# Mutating a minibinder against a bacterial amidase domain

The target was a bacterial N-acetylmuramoyl-L-alanine amidase domain-containing protein.

Target sequence: MKIINKCLIKEEFEEYIKKKRISRKIDKVVLHHTWDTIEQWQKGEVSCNYYKKMYEEKGWESGPHLFVAPEGIWLFTDINIQGTHSNEGNRGSIGIEMVGRYDDRLPSGKVWENTKAVLKVLLTKLNLKLKDIRFHREYNPHKSCPGKAVTKKWLRAQLKNCLI

Starting minibinder: MTEEEELERLNDAARRVARVVDALRRGDPSATLADARRAIAEARRVFDEYRRQHPGTPAARDLAEIDFDRADTNPTEVFRQIKFQLFH

Predicted starting complex, target first:
């Protein structure tokens, strides 16, 4: 499968999306975590190429759209292509993967700062609201994704200062 | 048992495998491949029970994709499949 595999800092991501022509109907974003740790990512044990290979072994032709890491936002599947990341949640969505394991701790630091920037930019561009941010486990309840600690209550509190 | 409690049992079994595999990855001398195989065998029992009780559900189909027969020769690969279905 083809991936973009390019890292943008949050300011570059904003410009990229502002200039991007959207060619499909997108009415939600779906939030994920990789569950693999930031340490594993920083050591190169996991990466966009690692996930590409993992998805290809499953026979997937696309993956999630973005991986959000401490260094920036990695473009994966083009946002004009339907992603593969959450079954019924794939249609009409952008799949966003936070690098890290958020079952026992909340997203924080650079990953969370970059994720908030992504959400702000995408919701503005697509004219979406806070309620249009979905969790992977809403479509696959046996999964803990985007992490057991990540709740809608927490998310609303975090974004109240940035998006309302 | 509620559906939420049943799903939590799946996640608990998967987390027990994750703890052993994380310890092995860190080079913890107290963690062994035999420990990983035992944790995987317990996860298989928990997942198989769920699949028997809830056949045809999306969760049961996802759990069926895990190739537990490789646990003896490649427990790390079996964990990668568990991780994909339960956490990722």
């Amino acid at each position: 499968m083809k991936i973009i595999n390019k890292c943008l800092i949050k300011e570059e991501f904003e410009e990229y999306i502002k200039k991007k022509r959207i060619s499909r109907k997108i009415d939600k974003v779906v939030l994920h975590h990789t569950w693999d740790t930031i340490e594993q990512w920083q050591k190169g044990e996991v990466s966009c190429n690692y996930y590409k290979k993992m998805y290809e072994e499953k026979g997937w032709e696309s993956g999630p759209h973005l991986f959000v890491a401490p260094e920036g936002i990695w473009l994966f599947t083009d946002i004009n292509i339907q992603g593969t990341h959450s079954n019924e949640g794939n249609r009409g969505s952008i799949g966003i993967e936070m690098v890290g394991r958020y079952d026992d701790r909340l997203p924080s630091g650079k990953v969370w700062e970059n994720t908030k920037a992504v959400l702000k930019v995408l919701l503005t561009k697509l004219n979406l609201k806070l309620k249009d941010i979905r969790f992977h486990r809403e479509y696959n309840p046996h999964k803990s994704c985007p992490g057991k600690a990540v709740t809608k209550k927490w998310l609303r509190a975090q974004l109240k200062n940035c998006l309302i | 048992m509620t559906e939420e409690e049943e799903l939590e049992r799946l996640n608990d079994a998967a987390r027990r495998v994750a703890r052993v595999v994380d310890a092995l990855r860190r080079g913890d001398p107290s963690a062994t491949l035999a420990d990983a195989r035992r944790a995987i065998a317990e996860a298989r029992r928990v997942f198989d029970e769920y699949r028997r009780q809830h056949p045809g559900t999306p969760a049961a189909r996802d759990l069926a994709e895990i190739d537990f027969d490789r646990a003896d020769t490649n427990p790390t690969e079996v964990f990668r499949q568990i991780k994909f279905q339960l956490f990722h």

Every structure, and every verdict on whether binding rose, fell or held steady, was computed rather than measured.

## Trial 1: Phe87→Val

We began in the binder's fifth helix, where Phe87 rested against target Trp35 and hydrogen-bonded through its backbone to target His33. Introduced into the starting design, Phe87→Val produced a large predicted loss in binding. Valine kept both contacts, but its small side chain probably could not replace the ring's broad surface. We kept phenylalanine.

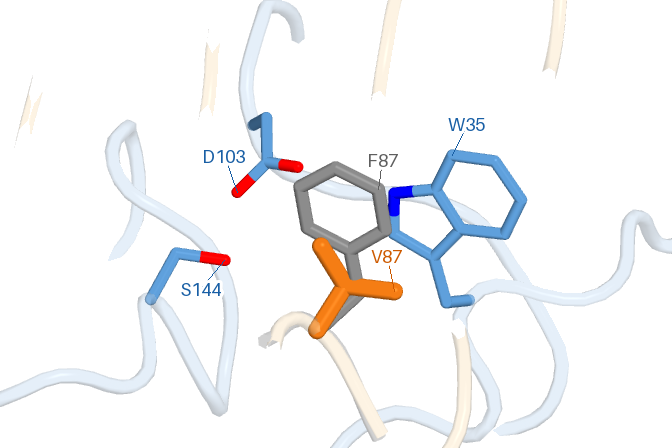
Phe87→Val near Trp35, Asp103 and Ser144, with the old side chain gray, the new one orange and target residues blue. Throughout, dashed lines are the polar contacts of just the one model drawn; some don't hold up in repeat predictions, and the text doesn't count them.

## Trial 2: Lys83→His

In the same helix, Lys83 lay against the target's Trp35 and Asp36, forming a salt bridge with Asp36 and a hydrogen bond with Tyr50. Relative to the running best, Lys83→His made the modelled interaction weaker. Histidine retained only the Trp35 contact, presumably because it is shorter and mostly uncharged. Lysine stayed.

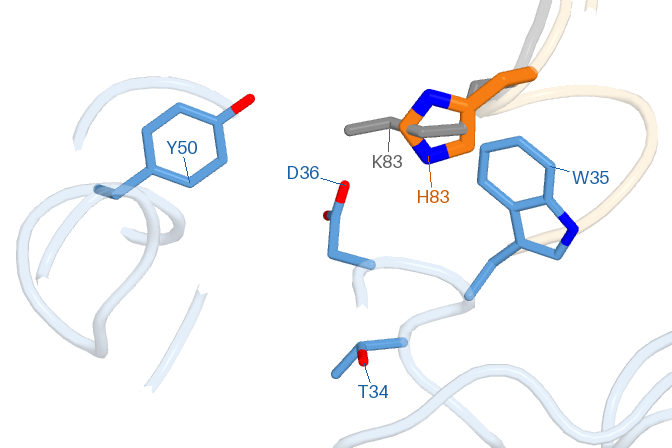
Lys83→His with target Thr34, Trp35, Asp36 and Tyr50.

## Trial 3: Leu86→Thr

Binder Leu86 shared a backbone-to-backbone hydrogen bond with target Ser144. The Leu86→Thr variant was predicted to bind more weakly than the running best and was dropped. That bond survived, but binder residues 83, 85 and 88 lost hydrogen bonds, although His88 found a new one. Threonine, which suits helices poorly, may have unsettled this stretch.

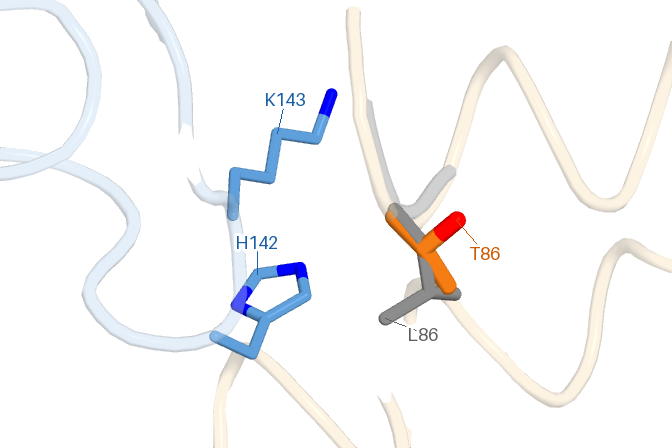
Leu86→Thr beside target His142 and Lys143.

## Trial 4: Phe87→Arg

Back at the ring beside target Trp35, Phe87→Arg produced a large loss in computed binding. Arginine kept the original contacts and even added a salt bridge to target Asp103, though binder Asn11 and Lys83 lost hydrogen bonds. A new charge pair apparently could not make up for a flat, nonpolar ring, so we left it behind.

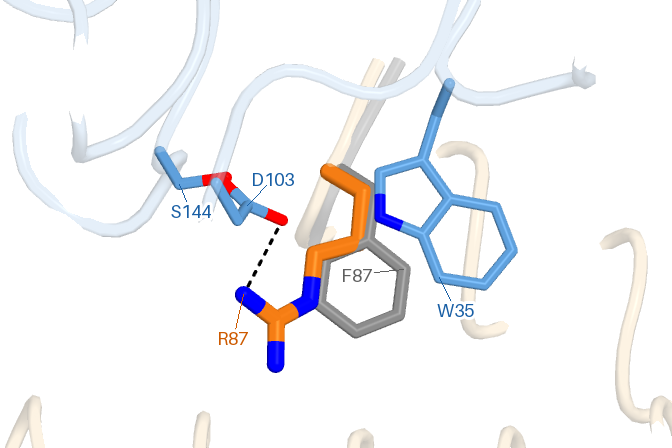
Phe87→Arg with target Trp35, Asp103 and Ser144.

## Trial 5: Arg80→Phe

Arg80, also in the binder's fifth helix, formed a salt bridge with target Glu57. Relative to the running best, Arg80→Phe weakened the predicted interaction. The ring only grazed target Tyr50, so the mutation seemed to give up a charge pair for little in return. Arginine remained.

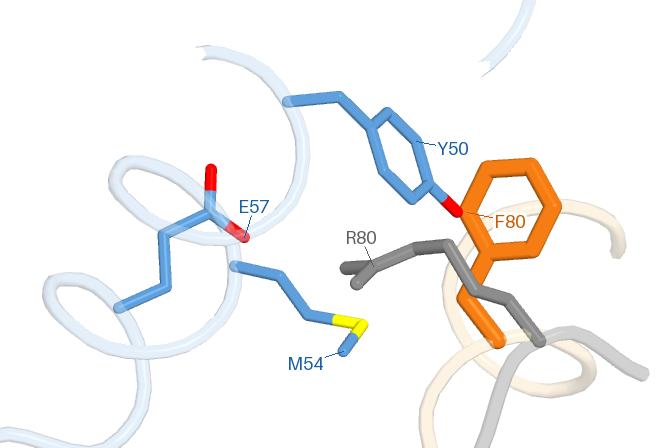
Arg80→Phe near target Tyr50, Met54 and Glu57.

## Trial 6: Glu8→Tyr

Over in the binder's first helix, Glu8 made a salt bridge with target Lys148. The Glu8→Tyr variant was modelled as binding about on par with the running best, and was not adopted. Tyrosine found no lasting partner and binder Asn11 lost its hydrogen bond, but binder Arg15 paired with target Asp104. Either the original bridge mattered little or the new one compensated.

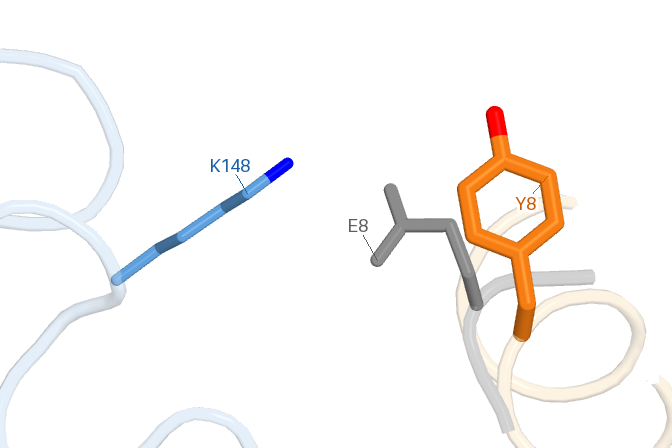
Glu8→Tyr beside target Lys148.

## Trial 7: Phe87→Ile

Binder Phe87, as we saw, touched the target's Trp35 and His33. In the running best, Phe87→Ile caused a large predicted loss and was discarded. Isoleucine still met Trp35, but the backbone bond to His33 disappeared. Since valine had kept that bond and also fared badly, the missing ring was the likelier common cause.

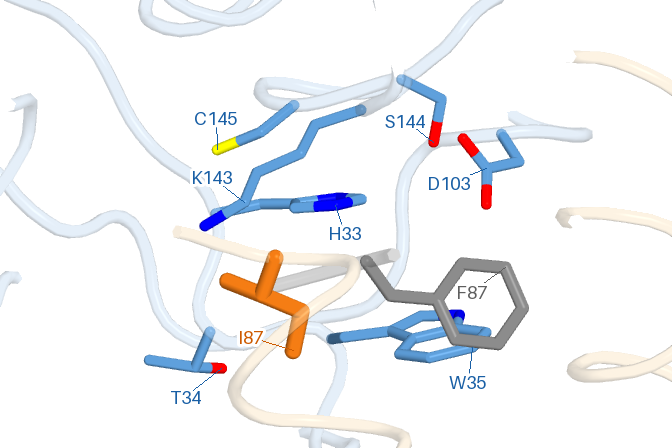
Phe87→Ile among target His33, Thr34, Trp35, Asp103, Lys143, Ser144 and Cys145.

## Trial 8: Leu7→Phe

Leu7, in the binder's first helix, leaned against Pro141 and His142 in a target loop. Relative to the running best, Leu7→Phe made the predicted interaction stronger. Phenylalanine touched the same residues, and its flat face may have covered them better, since aromatic rings stack well with both proline and histidine. This became the running best.

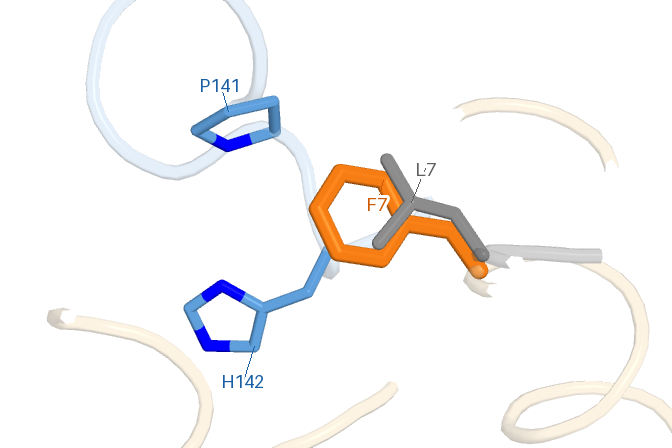
Leu7→Phe against target Pro141 and His142.

## Trial 9: Phe87→Tyr

Next, the binder's ring beside target Trp35 received a hydroxyl. The Phe87→Tyr variant was predicted to bind more weakly than the running best, though the setback was smaller than with the earlier replacements here. Tyrosine preserved the Trp35 and His33 contacts. Its ring probably limited the damage, while the hydroxyl may have been awkward to accommodate. Phenylalanine stayed.

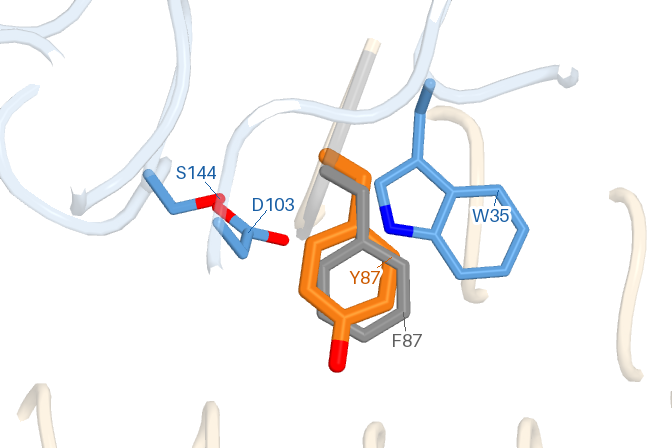
Phe87→Tyr with target Trp35, Asp103 and Ser144.

## Trial 10: Phe84→Arg

Phe84, in the binder's fifth helix, nestled among the target's Met54, Tyr55, Lys58 and Trp60, with a backbone hydrogen bond to Lys143. Introduced into the running best, Phe84→Arg produced a large loss in modelled binding. Arginine kept the backbone bond, but its side chain met only Lys58, another positive charge. Lost hydrophobic contact and added repulsion probably both hurt, and we set it aside.

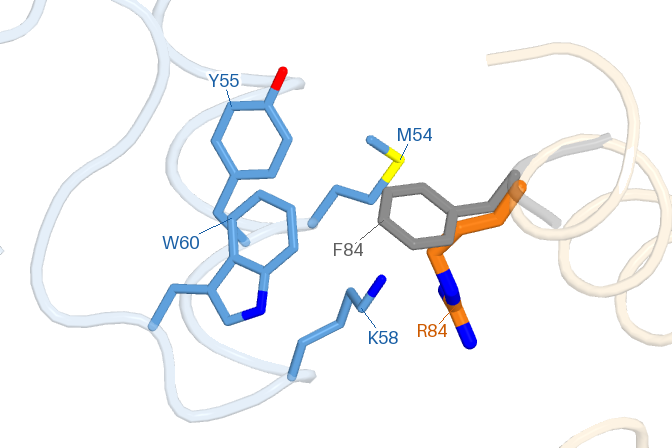
Phe84→Arg among target Met54, Tyr55, Lys58 and Trp60.

## Trial 11: Asp22→Gln

Asp22, in the binder's first helix, formed a salt bridge with target Arg101. Relative to the running best, Asp22→Gln weakened the computed interaction. Glutamine merely brushed the target's Trp35 and Arg101, and binder Leu86 lost its backbone bond. The negative charge appeared to matter, so aspartate was retained.

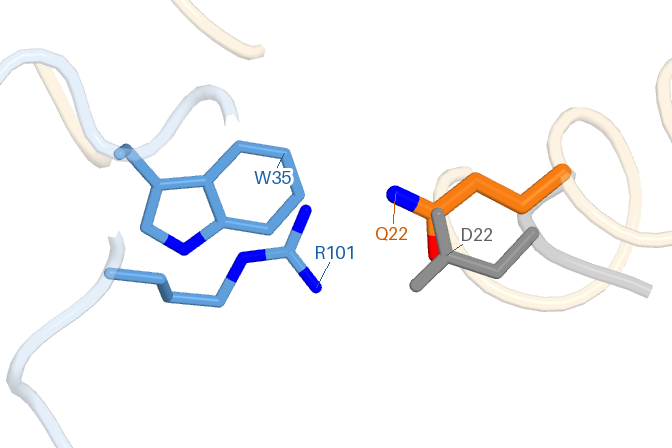
Asp22→Gln near target Trp35 and Arg101.

## Trial 12: Asn11→Phe

Also in the first helix, binder Asn11 hydrogen-bonded to the backbone of target His142. For the Asn11→Phe variant, predicted binding was about level with the running best. The ring spread across the target's His142, Lys143, Ser144 and Lys148 but could not make that hydrogen bond, so the changes perhaps cancelled. It was not carried forward.

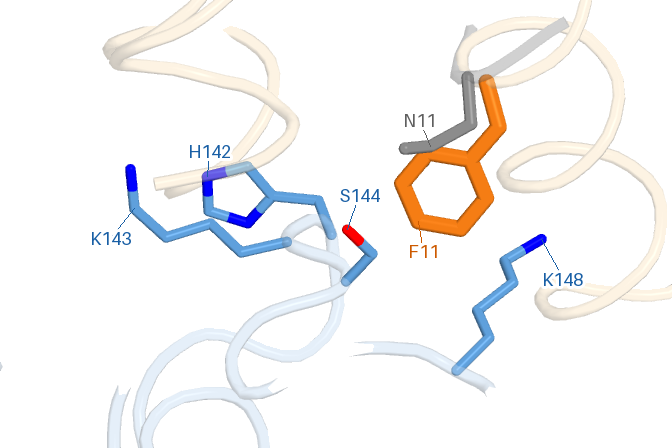
Asn11→Phe with target His142, Lys143, Ser144 and Lys148.

## Trial 13: Phe79→Tyr

Phe79, in the binder's fifth helix, also pressed against target Trp35. Placed in the running best, Phe79→Tyr produced a loss in predicted binding. Tyrosine made only glancing contact with Trp35, suggesting that the hydroxyl had shifted the ring out of position. We kept phenylalanine.

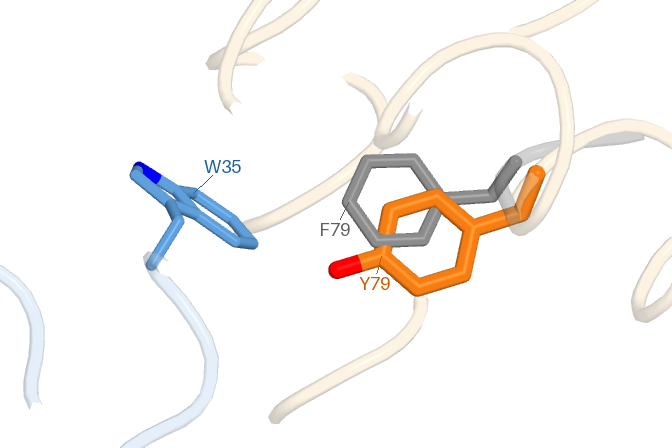
Phe79→Tyr beside target Trp35.

## Trial 14: Asp62→Gln

From the binder's third helix, Asp62 touched and hydrogen-bonded to target His142. Relative to the running best, Asp62→Gln made the modelled interaction neither clearly stronger nor weaker. Glutamine kept the hydrogen bond while contacts shuffled along the binder's tail, so a negative charge seemed unnecessary here. With no gain, aspartate stayed.

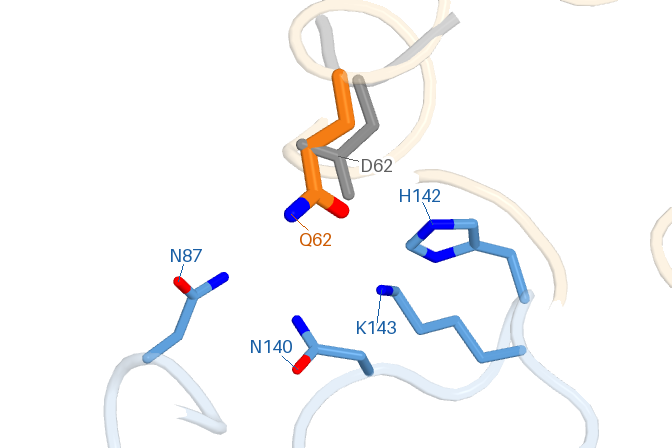
Asp62→Gln near the target's Asn87, Asn140, His142 and Lys143.

## Trial 15: Asn11→His

We returned to binder Asn11 and its bond to the target's His142 backbone. The Asn11→His variant was predicted to bind more strongly than the running best, and replaced it. Histidine kept that bond, touched target Ser144 and hydrogen-bonded to target Lys148, although binder Lys83 and His88 lost hydrogen bonds. Unlike phenylalanine, it offered both a ring and polar atoms, which plausibly explained the gain. Binder Arg25 also paired with target Glu45, but that had happened before without improvement.

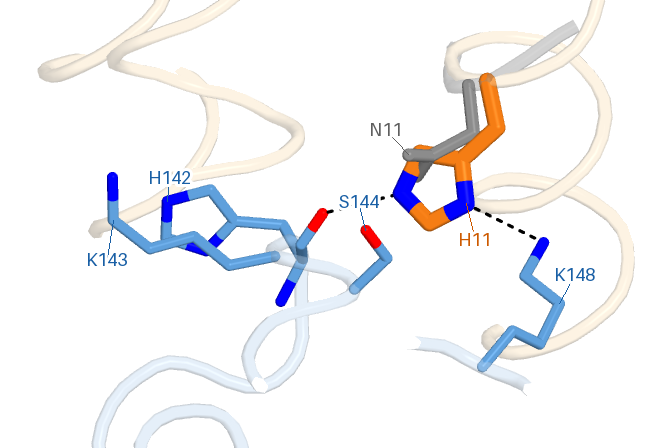
Asn11→His with target His142, Lys143, Ser144 and Lys148.

## Trial 16: Phe87→Thr

Binder Phe87 still lay against target Trp35, its backbone bonded to target His33. Introduced into the running best, Phe87→Thr produced a large predicted loss and was rejected. Threonine kept both contacts, while binder Lys83 and His88 each gave one up and His88 gained another. Once more, the likely problem was the absence of the nonpolar ring.

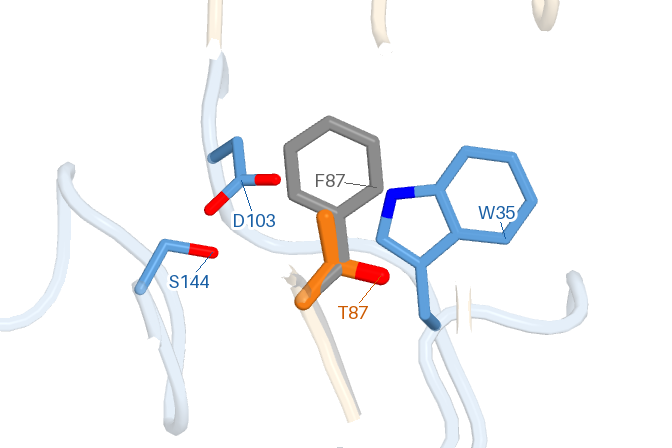
Phe87→Thr with target Trp35, Asp103 and Ser144.

## What this target wants from a binder

The best design carried Leu7→Phe/Asn11→His. Its interface was modelled with confidence, and its predicted binding was far stronger than that of the starting design.

Final minibinder: MTEEEEFERLHDAARRVARVVDALRRGDPSATLADARRAIAEARRVFDEYRRQHPGTPAARDLAEIDFDRADTNPTEVFRQIKFQLFH

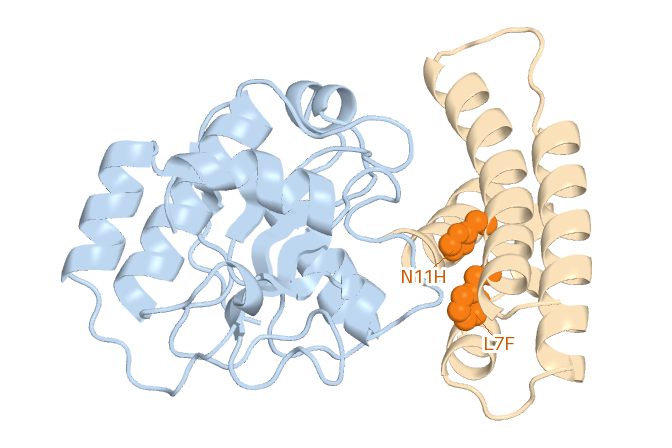
The final complex, with the target pale blue, the binder pale orange and the mutated side chains as orange spheres.

The predictions favored a core of phenylalanines in the binder's fifth helix: Phe79 and Phe87 against target Trp35, and Phe84 against the target's Met54, Lys58 and Trp60. Position 87 tolerated none of the replacements tried, even when the contacts looked intact. Leucine was also preferred to threonine at binder position 86.

Around that core, they favored matched charges, with binder Asp22, Arg80 and Lys83 facing target Arg101, Glu57 and Asp36, respectively. The acidic residues at binder positions 8 and 62 each accepted a neutral replacement.

The predicted gains came where the binder's first helix met the target loop from Pro141 to Lys148. That surface favored an aromatic ring at binder position 7 and a hydrogen-bonding ring at position 11.

Finally, the predictions argued against small, branched or charged side chains at binder position 87, tyrosine at 79 or 87, a positive charge at 84, and removing the charges at 22, 80 or 83.